Student: An arginine on one of the target's helices stands out at this site, with a leucine and a histidine farther along and an exposed strand nearby. The protein is a putative manganese-dependent inorganic pyrophosphatase from Ruegeria, possibly just one domain.

The target sequence is: MRVSDYMTRTVVSLTRDTEILRALHLMHEHDISNAPVVDEEGTLIGILSDRDCIRGVIQGTYHSEFAGLVSDFMSGEVETVGPDDGLIEATRRLMDLPHRLYPVVAGGDLVGVISRRDIISALTEKWQWSS

The starting minibinder, 84 residues long, is: MSEEEIKEGFEEFKKAVYELAKKDPKYKKVADKIFKNNPEMEKIFRIYIKRGVIDLDSVNRIFGISKEEMQIIIKFFEYYRKKQ

Folding the sequences together gives this model.
Amino acid sequence: MRVSDYMTRTVVSLTRDTEILRALHLMHEHDISNAPVVDEEGTLIGILSDRDCIRGVIQGTYHSEFAGLVSDFMSGEVETVGPDDGLIEATRRLMDLPHRLYPVVAGGDLVGVISRRDIISALTEKWQWSS
Amino acid sequence: MSEEEIKEGFEEFKKAVYELAKKDPKYKKVADKIFKNNPEMEKIFRIYIKRGVIDLDSVNRIFGISKEEMQIIIKFFEYYRKKQ
Repeated sequence: MRVSDYMTRTVVSLTRDTEILRALHLMHEHDISNAPVVDEEGTLIGILSDRDCIRGVIQGTYHSEFAGLVSDFMSGEVETVGPDDGLIEATRRLMDLPHRLYPVVAGGDLVGVISRRDIISALTEKWQWSS
Repeated sequence: MSEEEIKEGFEEFKKAVYELAKKDPKYKKVADKIFKNNPEMEKIFRIYIKRGVIDLDSVNRIFGISKEEMQIIIKFFEYYRKKQ
């Protein structure tokens, strides 16, 4: 069982230059709690949570209504996995992390994402529960 | 990847999308919406074929799409990729 067998290859992302209030609205309207952040060329540069957005909006309210950008509040140090990583070993690394979505990177390139839902699906597939 | 290959791929992407659109009126509505502005949709397509990434803000600014419409757009890209 490898990460690439269960990852999502089409990645929905945000860009670093999106205003933080707009990012919160987009994430809310699209039911997203975590999103990868990319530059203009589609290169992975961070991850943004709804919690990060809320922090940014609240700080903007206190500091003369200055709304920051996604790049101001995203996590720039992103835990990633490789597509050829064993799924069980990757899961062990990810269990204690705060995000529900983990970028999959090969050779510095974003090649997919794997969610806790993807991991659950893989594990339940291994155990035959059907009658 | 040459400019010519990208343009040919975009035309193939449009054809694949309209194949799906024949099966479902909701897909037809979304397809018509996104292809009203070919230059902007081609820019989104370019990033997708290079990186597999769809920027939510760019798509929403250009087309004003709902969560359901975004899921349909994702299906369009995934269908195109499977045909390659």

Tutor: All the structures and outcomes here are model predictions, untested by experiment. Each step makes a change in the binder and is compared with the best design so far.

Student: The first change is V53F. The binder's Val53, on its short strand, rests against the target's Val38.

Tutor: It is predicted to weaken binding greatly, and no reliable bound arrangement emerges. A phenyl ring may be too bulky beside the paired strands.

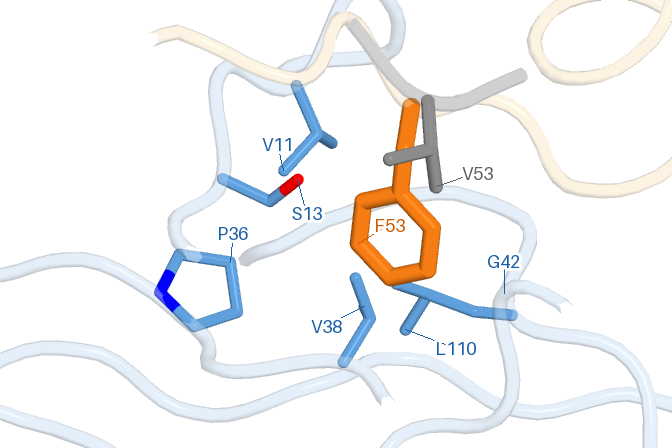
V53F near the target's Val11, Val38 and Leu110, with the old side chain gray, the new one orange and target residues blue. Throughout, dashed lines are the polar contacts of just the one model drawn; the discussion ignores those that don't recur across predictions.

Student: What about I47N? Ile47, in the binder's third helix, touches the target's Glu41.

Tutor: That is computed to be very unfavorable. Asparagine finds no lasting partner, and contacts with the target's Val38, Thr15 and Thr10 fade elsewhere. Isoleucine may help hold the binder's shape.

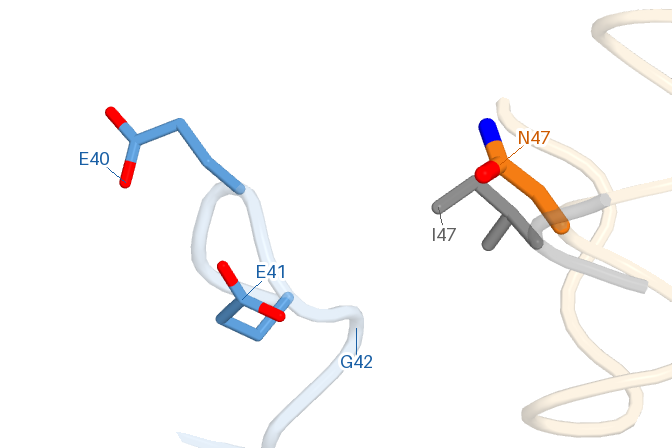
I47N beside the target's Glu40, Glu41 and Gly42.

Student: Next is D57P. Asp57, in the binder's fourth helix, forms a salt bridge with the target's Arg22, hydrogen-bonds to Thr18 and touches Leu26.

Tutor: Predicted binding weakens sharply, with no dependable placement of the binder. Proline lacks both the charge and a backbone NH, which probably undoes this polar anchor.

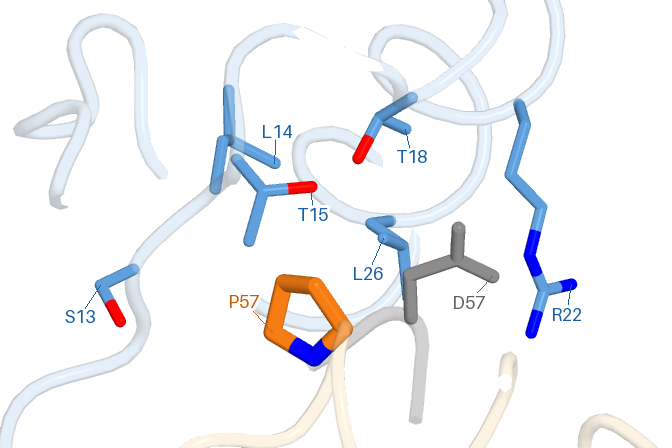
D57P with the target's Thr18, Arg22 and Leu26.

Student: And N60D? Asn60, in the same helix, lies against the target's Leu26.

Tutor: This is predicted to strengthen binding, and it is carried forward. Aspartate keeps the Leu26 contact and adds a salt bridge to the target's Arg22, while the binder's Ile54 gains a backbone hydrogen bond to Ser13. The likely benefit is a complementary charge with almost no difference in shape.

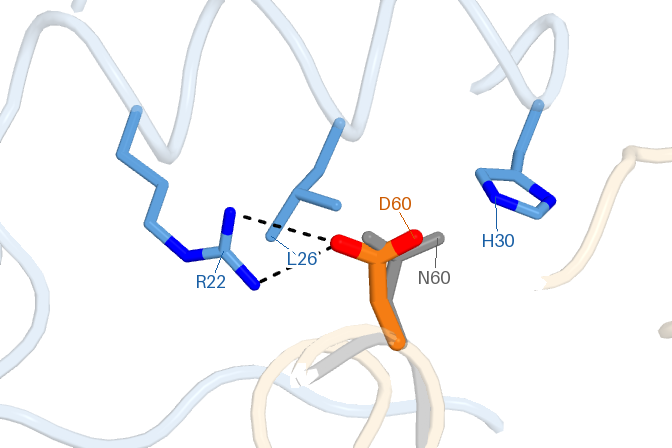
N60D with the target's Arg22, Leu26 and His30.

Student: How does V53N fare? The binder's Val53 now touches the target's Val11 and Val38.

Tutor: It is computed to be unfavorable. Asparagine keeps Val11 and hydrogen-bonds to the target's Ser13 and Gly42 backbone, but leaves Val38. Those bonds may not repay the cost of shedding water. Taken with phenylalanine, this suggests a compact, nonpolar residue fits here.

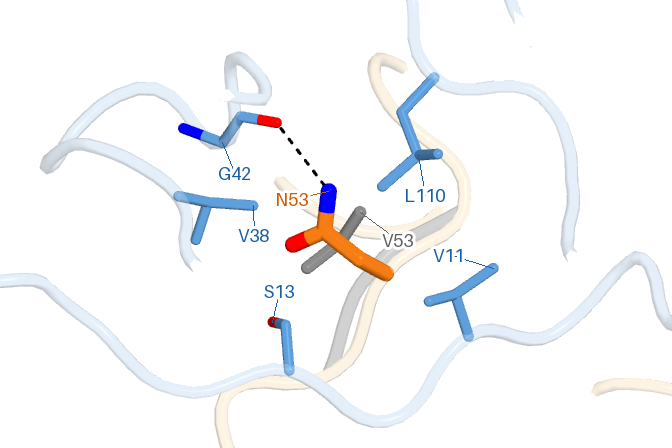
V53N among the target's Val11, Ser13, Val38 and Gly42.

Student: Then I54R. The binder's Ile54 pairs its backbone with the target's Val11 and Ser13, and touches Thr10.

Tutor: A large weakening is predicted, and the model cannot settle on a complex. A long, charged side chain may be hard to accommodate without disturbing the strand pairing.

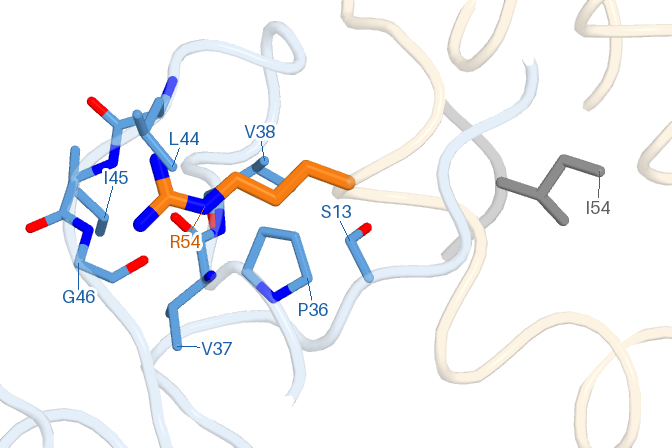
I54R, with the variant laid onto the earlier design's pose, near the target's Ser13, Pro36, Val38 and Leu44.

Student: What happens with L56N? Leu56, in the binder's fourth helix, nestles among the target's Val12, Leu26 and His30, with a backbone hydrogen bond to Ser13.

Tutor: The change is computed to be highly unfavorable, leaving no trustworthy bound structure. A small polar amide is probably a poor filling for this largely hydrophobic patch.

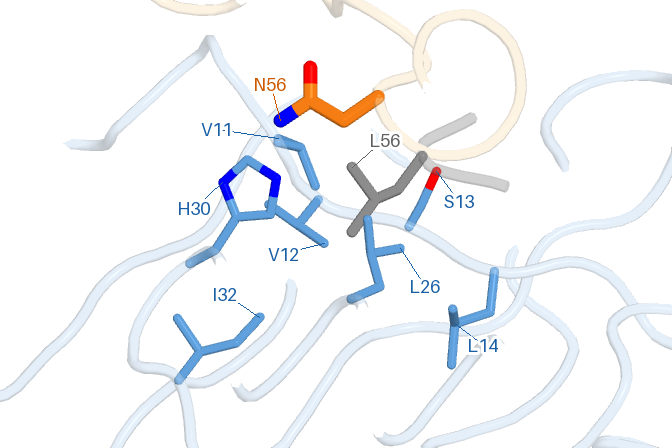
L56N among the target's Val12, Leu14, Leu26 and His30.

Student: And L56R, replacing that same leucine with something longer?

Tutor: It too is predicted to weaken binding severely, again without a credible complex. Arginine would put a charge among nonpolar groups. Both results suggest that the patch needs a hydrophobic partner.

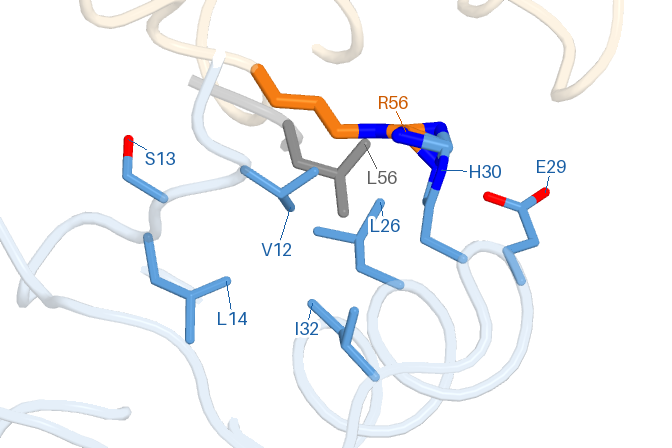
L56R with the target's Val12, Leu26, Glu29 and His30.

Student: Now Y48W. Tyr48, in the binder's third helix, leans on the target's Thr10 and hydrogen-bonds to it.

Tutor: Tryptophan is computed to be favorable, so it joins Asp60 in the best design so far. It retains a hydrogen bond to Thr10, though close packing there is lost, as it is between the binder's Ile47, Val53 and Glu78 and the target. The contacts don't explain the gain.

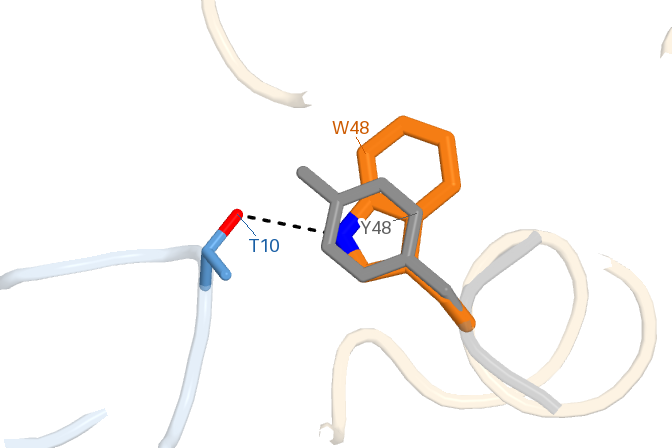
Y48W beside the target's Thr10.

Student: What does I65V do? Ile65 sits in a binder loop, just grazing the target's His30.

Tutor: Predicted binding is essentially unchanged, and Ile65 stays. Valine also only brushes His30, while the binder's Met70 loses touch with the target's Val12. One methyl group probably matters little at this edge.

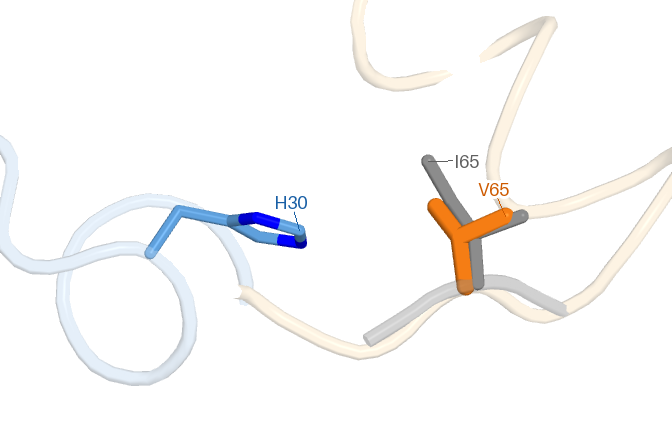
I65V near the target's His30.

Student: And R51G? The binder's Arg51, in the third helix, makes a salt bridge with the target's Asp109, hydrogen-bonds to the Glu41 backbone and lies against Gly42.

Tutor: That is predicted to weaken binding. Glycine gives up those interactions and merely skims the target's Leu110. Arginine's reach and charge seem well suited to this acidic corner.

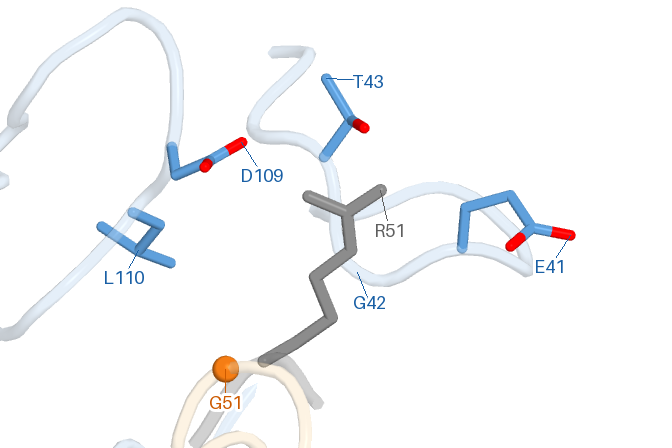
R51G with the target's Glu41, Gly42, Asp109 and Leu110.

Student: What about I54V, where the binder's isoleucine touches the target's Thr10 and pairs with Val11 and Ser13?

Tutor: It is computed to be about neutral and is not kept. The backbone bonds persist. Valine no longer reaches Thr10, but the binder's Phe77 now does. Unlike arginine, valine is nonpolar and beta-branched like isoleucine, which probably preserves the strand.

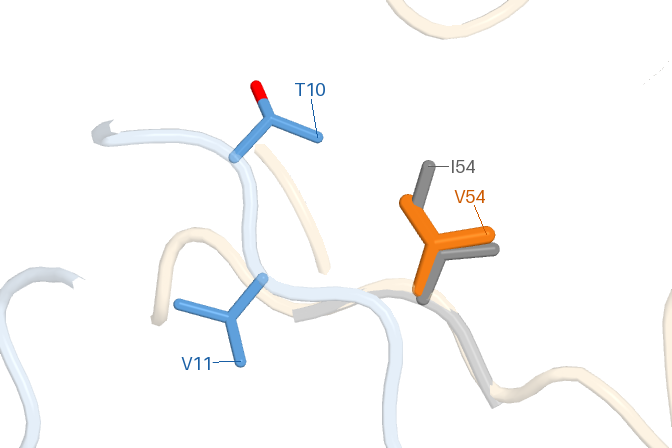
I54V beside the target's Thr10 and Val11.

Student: Next comes S66N. The binder's Ser66 is a loop residue in marginal contact with the target's His30.

Tutor: No real difference in binding is predicted, so serine remains. Asparagine is just as peripheral, and the binder's Met70 again slips off the target's Val12. This position seems to tolerate either small polar residue.

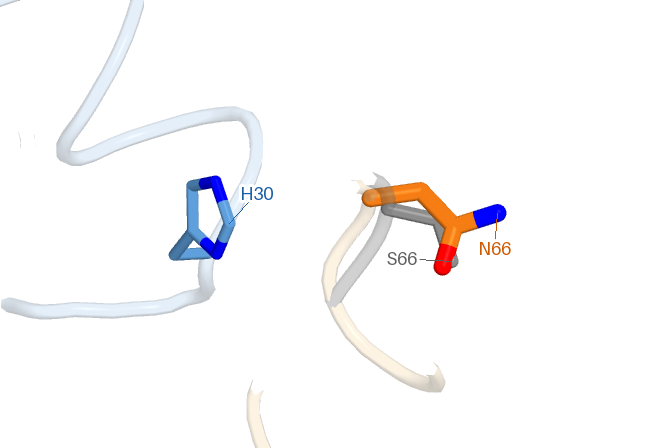
S66N near the target's His30.

Student: How about R61H? Arg61, in the binder's fourth helix, lies against the target's Arg22, placing like charges close together.

Tutor: The change is computed to be strongly unfavorable. Histidine hardly reaches Arg22. The binder's Trp48 loses its hydrogen bond to Thr10, and its Arg51 loses the bonds to Glu41 and Asp109, despite new contacts with the target's Glu40 and Ser13. Arginines can stack when carboxylates offset their charge, so Arg61 may steady the whole arrangement.

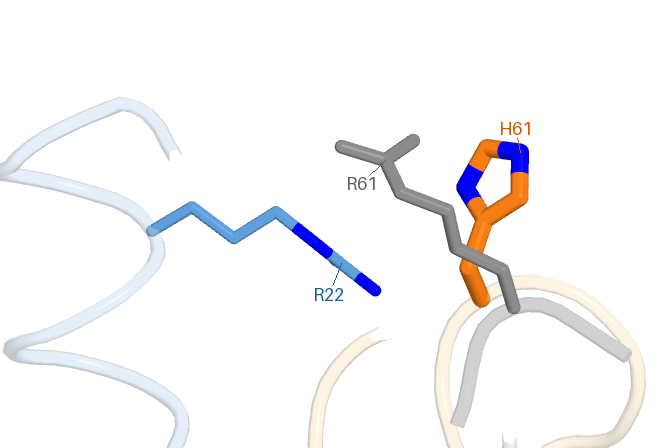
R61H beside the target's Arg22.

Student: Then E78Y. Glu78, in the binder's fifth helix, hydrogen-bonds to the target's Thr10.

Tutor: Binding is predicted to weaken substantially. Tyrosine makes no consistent target contact, and the binder's Ile74 also leaves Thr10. The bulky ring probably cannot reproduce the flexible carboxylate's bond.

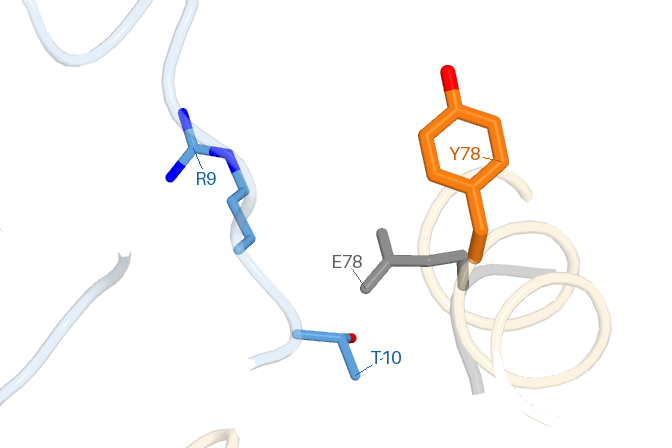
E78Y with the target's Arg9 and Thr10.

Student: And R81E? The binder's Arg81, farther along that helix, rests against the target's Arg9, another pair of like charges.

Tutor: Reversing the charge is computed to be unfavorable. Glutamate scarcely meets Arg9 and forms no salt bridge, and the binder's Glu78 loses its bond to Thr10. Arg81 may help position Glu78, which a second acid would repel.

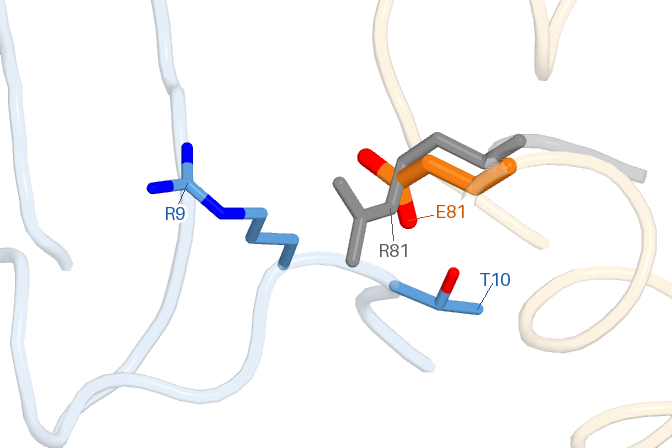
R81E with the target's Arg9 and Thr10.

Student: What of D57Q? The binder's Asp57 still touches the target's Thr18, Arg22 and Leu26, with hydrogen bonds to Thr18 and Arg22 besides the salt bridge.

Tutor: It is predicted to weaken binding greatly. Glutamine keeps Thr18 and Leu26 but loses Arg22, and the binder's Arg61 parts from Arg22 too. As with proline, the missing negative charge is a likely cause.

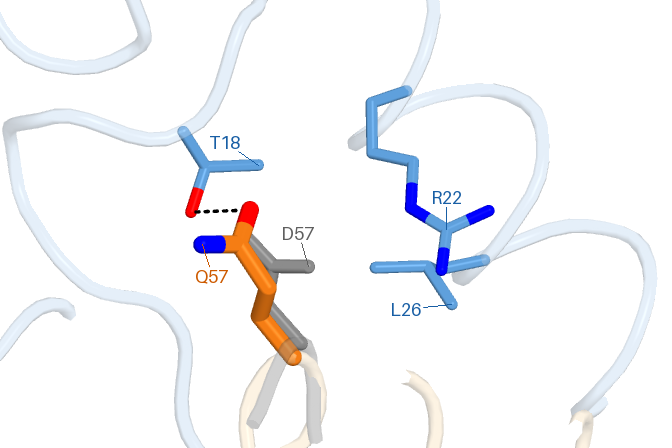
D57Q with the target's Thr18, Arg22 and Leu26.

Student: And R61A, where the binder's arginine lies alongside the target's Arg22?

Tutor: Alanine is computed to be very unfavorable, and no convincing complex forms. As with histidine, any relief from repulsion seems outweighed by losing the long side chain's contact.

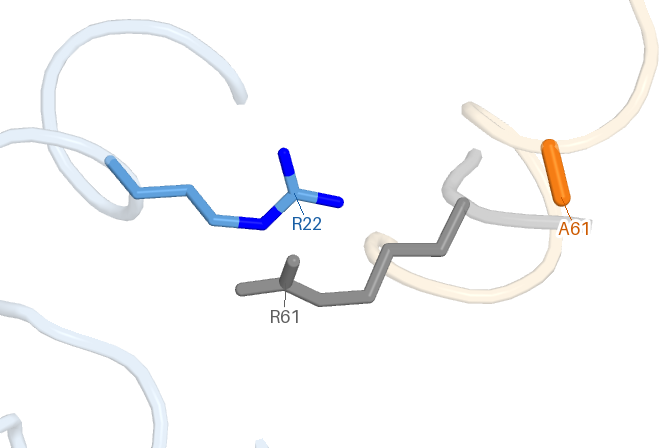
R61A beside the target's Arg22.

Student: Which design is best overall?

Tutor: The one carrying N60D and Y48W. It is predicted to bind far more strongly than the starting design, and its interface is modelled with confidence.

Its sequence is: MSEEEIKEGFEEFKKAVYELAKKDPKYKKVADKIFKNNPEMEKIFRIWIKRGVIDLDSVDRIFGISKEEMQIIIKFFEYYRKKQ

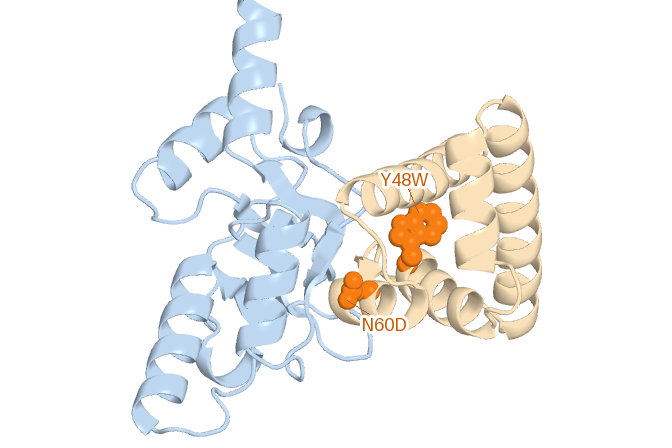
The whole final complex, with the target pale blue, the binder pale orange and the side chains that differ from the start as orange spheres.

Student: So what does this target want from a binder?

Tutor: The predictions favor a short strand paired with the target's Val11 and Ser13, with compact nonpolar residues at binder positions 53 and 54, and leucine at 56 against the target's Val12, Leu26 and His30. Around the target's Arg22, they favor aspartates at 57 and 60 together with arginine at 61.

On the flanks, they favor the binder's Arg51 reaching the target's Asp109, and its Trp48 and Glu78 bonding to Thr10, with Ile47 and Arg81 retained. Loop positions 65 and 66 tolerate the conservative changes tried.

They disfavor bulky or polar replacements on the strand, polar or charged groups at 56, and loss of the acid at 57. They also caution against removing an arginine merely because it sits beside another.